The target was an SbsA Ig-like domain-containing protein from a Chloroflexota bacterium.

Target sequence: MLLGHGPTVLSFDVVPTAPGYQVRVKFDADLRPETVTTDTIKVRDSDGKLVISQIAFDPDNHTATLTLTLRPGSTYQLVVTTGVTDVNGVTMADEYHASLVISG

Starting minibinder sequence: EEEEEEELEFFLSLLKQYLDPEIVEKIREAVREFIKDRKPERAEKELPNGIRIIIERAEEDDRPIVKIRVEIPRPGTPIHFVGEFKEPKE

Backbone model:
Amino acid sequence: MLLGHGPTVLSFDVVPTAPGYQVRVKFDADLRPETVTTDTIKVRDSDGKLVISQIAFDPDNHTATLTLTLRPGSTYQLVVTTGVTDVNGVTMADEYHASLVISG
Amino acid sequence: EEEEEEELEFFLSLLKQYLDPEIVEKIREAVREFIKDRKPERAEKELPNGIRIIIERAEEDDRPIVKIRVEIPRPGTPIHFVGEFKEPKE
Repeated sequence: MLLGHGPTVLSFDVVPTAPGYQVRVKFDADLRPETVTTDTIKVRDSDGKLVISQIAFDPDNHTATLTLTLRPGSTYQLVVTTGVTDVNGVTMADEYHASLVISG
Repeated sequence: EEEEEEELEFFLSLLKQYLDPEIVEKIREAVREFIKDRKPERAEKELPNGIRIIIERAEEDDRPIVKIRVEIPRPGTPIHFVGEFKEPKE
């Protein structure tokens, strides 16, 4: 475990929406909005291919919301890269990785 | 309607929660104009009320895509919407 000065992921959840899903990623700090993009927060399928997504970042809630199509019964990987940067210009210390298991 | 527009319409529907329909239509027109003119790799446009659109071409897994960023100014930190959709073929 590293102690870092940059932002960290506090939690995420996956919420079904018709016809897809939202993956909501909450951070512990104010982020520079321009660093919250489809290049810095990604979801990849089991073959490693990027899942196309739409991202909205709410600076008041420190939450990035991804809207995307995920298949029930499948597993995906959420990756939050070190490109994500807080308002003080400090990047994440390490990449954040999590498995997204979509119930069938 | 054409199925190739479904991704764009989904993105625009998210914006309608924050923007007047007139502004959403200007964004639609800007995206369609960008797609129709296949030469530019990137375009920026400023709309009324300081709203900015950045549109660019990219490739993902050897498939052409269009990326869009909509920046909505607010007191404090602006709201950003970032989307991707497949570029329609010919």

All structures and changes in binding described here were predicted by computer, and none was measured experimentally.

## Step 1: D61E

Asp61, in a binder loop, rested against the target's Lys49. Lengthening it to glutamate left predicted binding about the same. Glu61 formed a salt bridge with the target's Arg44 instead, and the binder's Glu7 met the target's Ile52. Trading one basic neighbor for another may have been an even exchange. The starting design remained the parent sequence, the best so far and the basis for the next change.

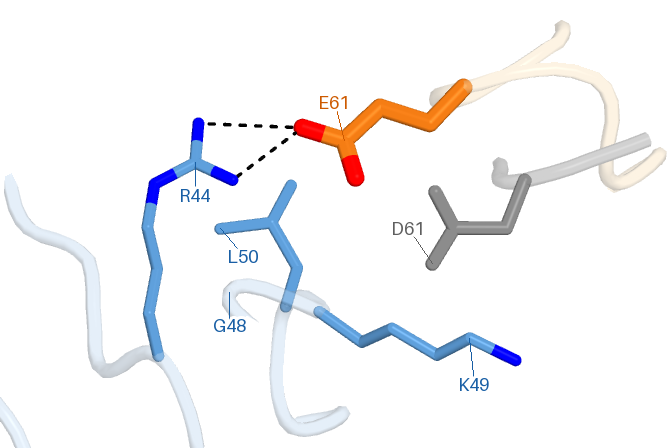
D61E near the target's Arg44 and Lys49, with the old side chain in gray, the new one in orange and target residues in blue. Throughout, dashed lines are the polar contacts of just the one model drawn; a bond that most other predictions lack is treated as absent in the text.

## Step 2: E84I

Glu84, on the binder's fourth strand, hydrogen-bonded to the target's Thr38, lay against Thr38 and Ile52, and bonded through its backbone to Gln54. With isoleucine here, predicted affinity was essentially unchanged. Ile84 gave up the Thr38 hydrogen bond but added packing on the target's Leu50 and a backbone bond to Ser53. These gains probably offset the loss, and the change was not kept.

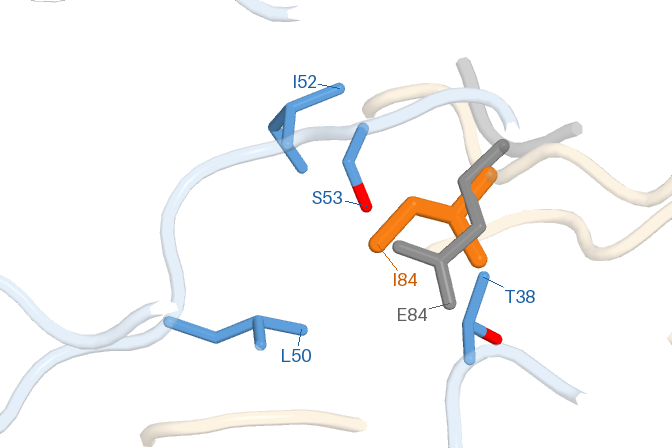
E84I beside the target's Thr38, Leu50, Ile52 and Ser53.

## Step 3: I79V

On the same binder strand, Ile79 only grazed the target's Phe57. The valine variant was expected to bind about as well as the parent sequence, and was set aside. Val79 was just as peripheral, so the missing methyl group presumably mattered little. Between the backbones, binder Glu84 gained a hydrogen bond to target Ser53, while binder His80 lost one to Phe57.

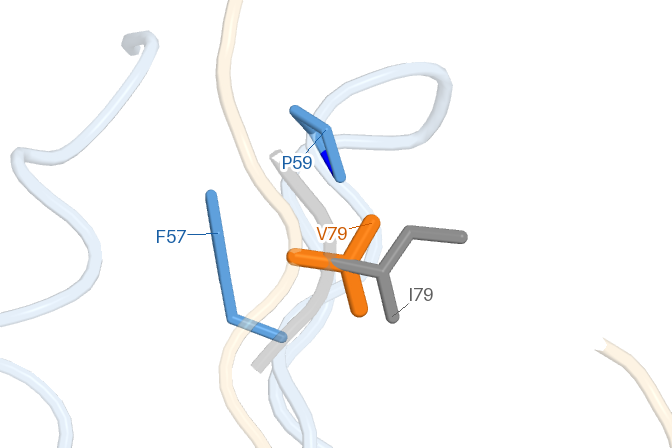
I79V near the target's Phe57 and Pro59.

## Step 4: D61E and H80Y

D61E returned, paired with a change on the fourth strand, where the binder's His80 sat against the target's Pro33 and Glu34 and shared a backbone hydrogen bond with Phe57. Predicted binding was stronger, and this variant became the parent sequence.

Glu61 again reached the target's Arg44. Tyr80 kept the backbone bond and packed against Pro33, Phe57 and Pro59, a nonpolar patch well suited to a larger aromatic ring. The binder's Arg69 also gained a hydrogen bond to the Pro33 backbone, and its Thr77 gained one to the target's Asp60. Since D61E alone had been neutral, tyrosine was the likely source of the gain, although it may have needed Glu61 alongside it.

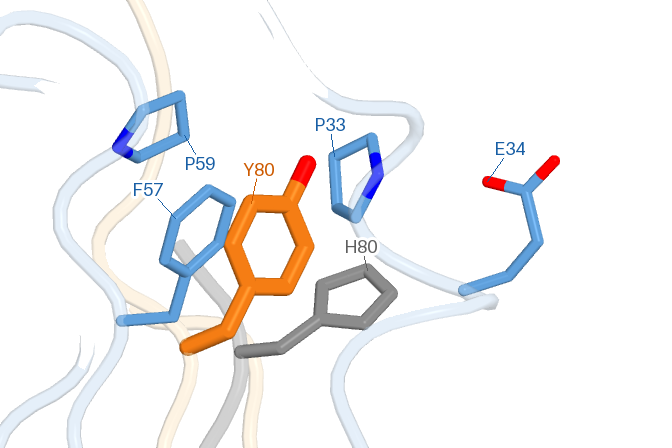
H80Y among the target's Pro33, Glu34, Phe57 and Pro59.

## Step 5: P78I and V82W

The binder's loop residue Pro78 brushed the target's Phe57 and Pro59, while its Val82 paired backbone to backbone with the target's Ile55. The double variant was predicted to bind far worse and was discarded. No reliable bound arrangement emerged. Removing proline may have loosened the loop, or tryptophan may have crowded the paired strands, but the effects could not be separated.

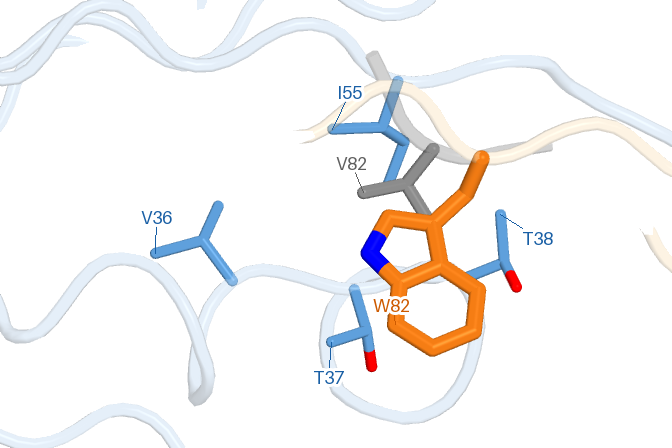
V82W near the target's Val36, Thr37, Thr38 and Ile55.

## Step 6: T77Y and E84S

The binder's Thr77 touched the target's Pro59 and hydrogen-bonded to Asp60, and its Glu84 lay against the target's Thr38 and Ile52. Predicted affinity was much lower for this pair of changes, so the parent sequence stood. The binder's placement became uncertain. Tyrosine might have been too large for the loop, while serine offered neither glutamate's reach nor the packing of the isoleucine tolerated earlier.

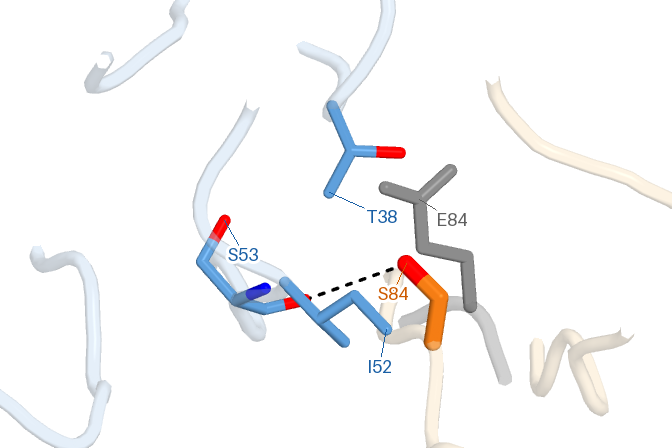
E84S beside the target's Thr38, Ile52 and Ser53.

## Step 7: F10W and I79F

Phe10, in the binder's first helix, packed against the target's Pro19, Gln54 and Thr67, while binder Ile79 had only a glancing contact with Phe57. Enlarging both was predicted to impair binding, and neither change was retained.

Trp10 left Gln54 and spread onto the target's Gly20, Leu68 and Thr69, and Phe79 met Pro59. However, the binder lost Leu14's packing on Thr67, Arg69's hydrogen bond to Pro33 and Arg74's salt bridge with Asp58. The larger rings may have won local contact by shifting the rest of the interface.

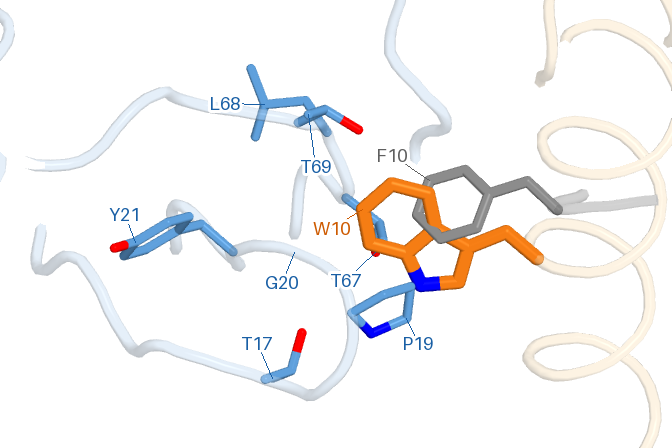
F10W with the target's Pro19, Gly20, Thr67, Leu68 and Thr69.

## Step 8: E61Y and P78K

These changes replaced the binder's Glu61, salt-bridged to the target's Arg44, and its Pro78, at the fringe of the target's Phe57 and Pro59. The result was expected to be a far weaker binder and was dropped. It could not be placed on the target with confidence. Either the lost negative charge or a more flexible loop could have been responsible.

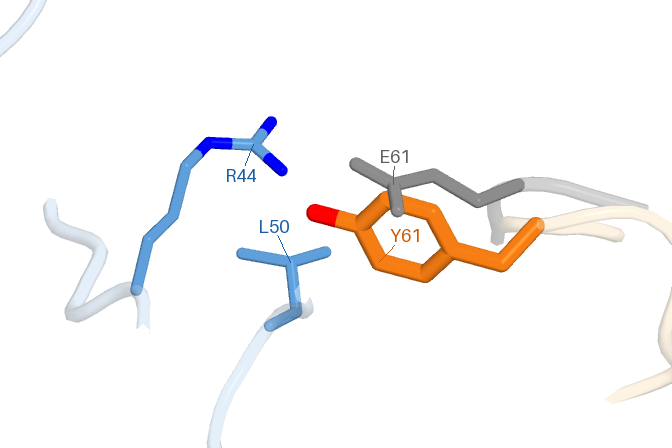
E61Y near the target's Arg44 and Leu50, with the variant superimposed on the earlier design's pose.

## Step 9: L14H and E61Q

The binder's helical Leu14 lay against the target's Gln54 and Thr67, and its Glu61 paired with Arg44. With histidine and glutamine in their places, predicted binding was much weaker, and the parent sequence was kept. No dependable complex was obtained. Glutamine preserved glutamate's shape without its charge, and histidine put a polar ring at a packing position, so either could have done the damage.

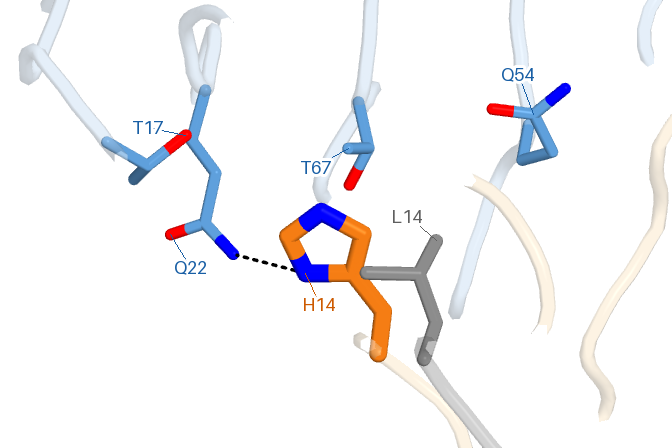
L14H near the target's Thr17, Gln22, Gln54 and Thr67.

## Step 10: R74N

From a binder loop, Arg74 formed salt bridges with the target's Asp58 and Asp60. Asparagine was predicted to impair binding severely and was not adopted. The binder no longer had a well-defined position. A short, neutral side chain could presumably neither reach the aspartates nor balance their charge.

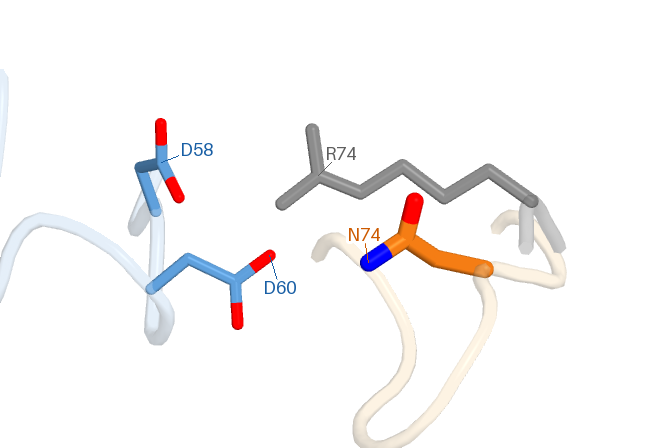
R74N beside the target's Asp58 and Asp60.

## Step 11: F11L and E60W

Phe11, in the binder's first helix, rested on the target's Gln54. Glu60, on the binder's second strand, touched the target's Leu50 and lay close to the like-charged Asp39. Together, the replacements gave far lower predicted affinity and were rejected. With no trustworthy complex to inspect, the cause was unclear, but removing an apparent charge repulsion had not been enough to help this pair.

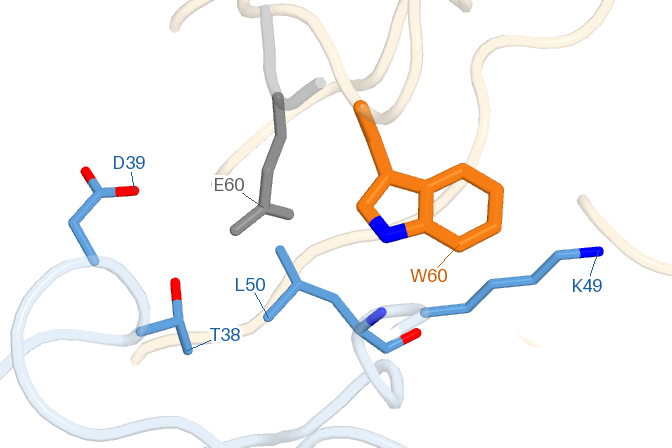
E60W near the target's Thr38, Asp39, Lys49 and Leu50.

## Step 12: E61L

Here the binder's Glu61, the partner of the target's Arg44, was changed on its own. The leucine variant was predicted to bind much worse and went no further. Its binding mode was unresolved. Leucine could not form a salt bridge, and the target's nearby Leu50 apparently offered no adequate substitute.

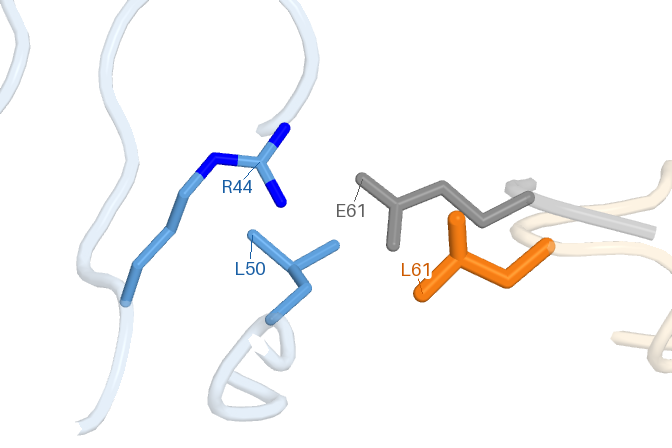
E61L near the target's Arg44 and Leu50.

## Step 13: E61R

This change reversed the charge of the binder residue paired with the target's Arg44. Predicted binding was far weaker, leaving the parent sequence in place. No convincing complex formed in the model, plausibly because arginine would be repelled by the target's Arg44 and Lys49.

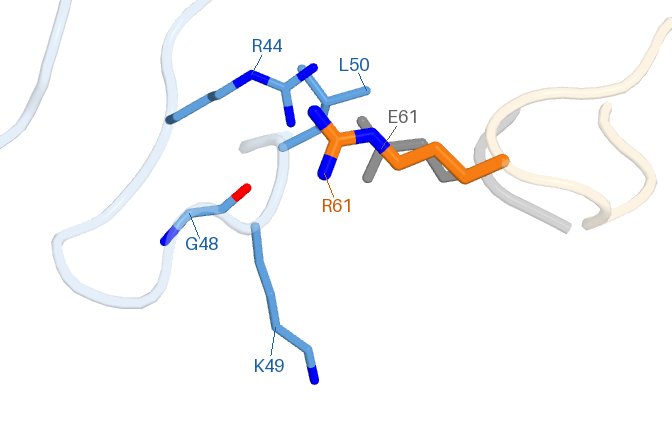
E61R near the target's Arg44, Lys49 and Leu50, with the variant overlaid on the earlier design's pose.

## Step 14: R63Y and P78Y

Arg63, on the binder's third strand, had no consistent contact with the target, and binder Pro78 only skimmed Phe57 and Pro59. The double tyrosine variant was expected to be a much weaker binder and was abandoned. Its position on the target was uncertain, and the slight original contacts did not explain the loss. Every variant lacking Pro78 had fared badly, suggesting a role in loop shape, but each had carried another change.

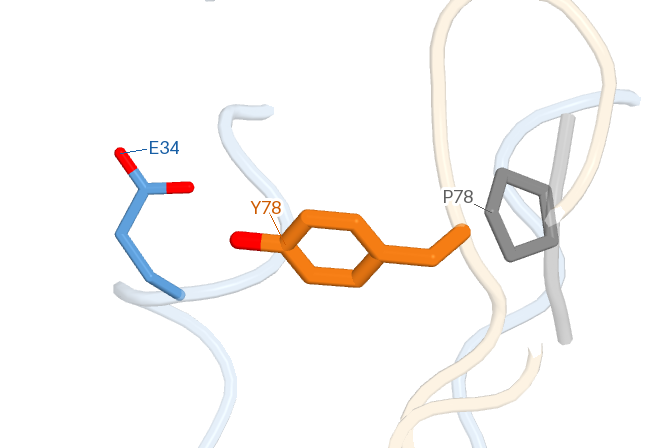
P78Y near the target's Glu34.

## Step 15: E61W

Tryptophan was next substituted for the binder's Glu61, opposite the target's Arg44. Predicted affinity was much lower, and glutamate stayed. Again there was no reliable bound structure. Although aromatic rings can stack against arginine, only aspartate and glutamate had been tolerated here, which pointed to a need for negative charge.

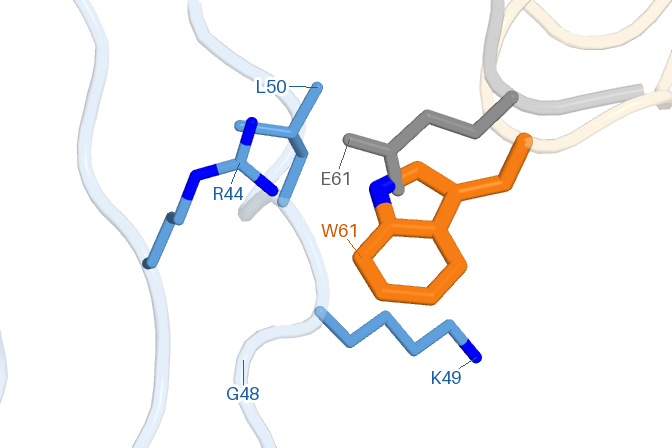
E61W near the target's Arg44, Gly48, Lys49 and Leu50.

## Step 16: F11L

The binder's Phe11, which rested on the target's Gln54, was now changed to leucine alone. This was predicted to improve binding greatly, and the variant became the parent sequence.

Leu11 still packed on Gln54. The binder's Tyr18 replaced its Phe81 against the target's Ala56, and its Arg63 met Ile52. The smaller side chain may have let the helix settle more favorably on the target. The result also implicated E60W, alone or in combination, in the loss at step 11.

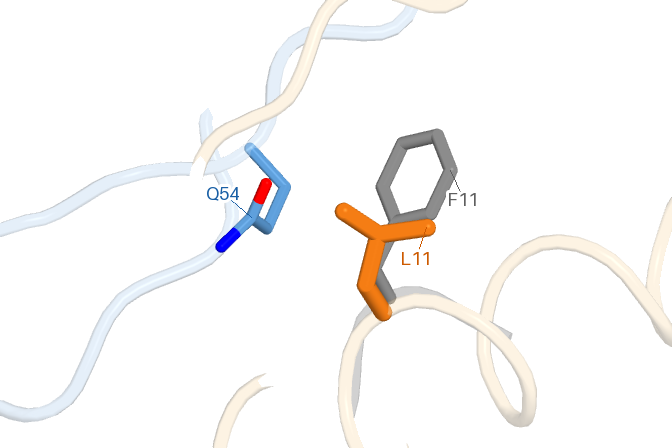
F11L against the target's Gln54.

## Step 17: T77S

The binder's loop residue Thr77 touched the target's Pro59 and hydrogen-bonded to Asp60. With serine, the design was predicted to bind better, and the change was kept. Ser77 preserved both interactions and added a hydrogen bond from its backbone to Asp60, although binder Arg63 lost touch with Ile52. Shedding a methyl group probably let the loop approach more closely, consistent with the suspicion that tyrosine had been too bulky.

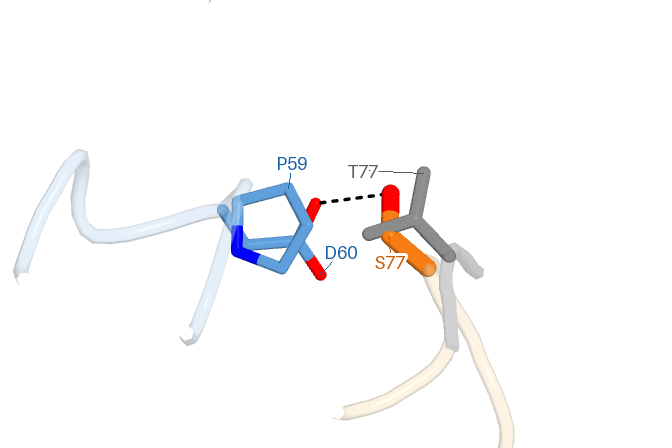
T77S beside the target's Pro59 and Asp60.

## The resulting design

The best design carried F11L, D61E, T77S and H80Y. It was expected to be a far stronger binder than the starting design, and its interface was predicted with confidence.

Final sequence: EEEEEEELEFLLSLLKQYLDPEIVEKIREAVREFIKDRKPERAEKELPNGIRIIIERAEEEDRPIVKIRVEIPRPGSPIYFVGEFKEPKE

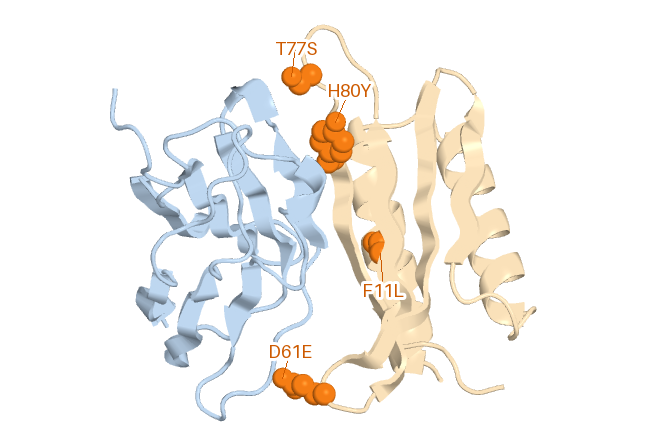
The final complex, with the target in pale blue, the binder in pale orange and side chains that differ from the start as orange spheres.

## What the predictions favored

The predictions favored a binder strand paired with the target's strand, through backbone bonds from Tyr80 to Phe57 and from Val82 to Ile55. Binder position 80 suited an aromatic ring covering the target's Pro33, Phe57 and Pro59, while position 84 accepted glutamate or isoleucine. On the helix, the binder's Phe10, Leu11 and Leu14 covered the target's Gln54 and Thr67, with leucine clearly preferred to phenylalanine at position 11.

Around this core, the predictions favored complementary charges: an acidic residue at binder position 61 near the target's Arg44 and Lys49, and arginine at 74 against Asp58 and Asp60. A small hydroxyl-bearing residue at 77 also engaged Asp60. The binder's Lys67 paired with Asp39 and its Arg69 bonded to the target backbone, though neither was varied.

The clearest things to avoid were removing the charge at binder position 61 or 74, or reversing it at 61. Larger aromatic residues at 10, 60, 77, 79 and 82, and any replacement of Pro78, also accompanied weaker predicted binding, but these were tried only in pairs and so remained less certain warnings.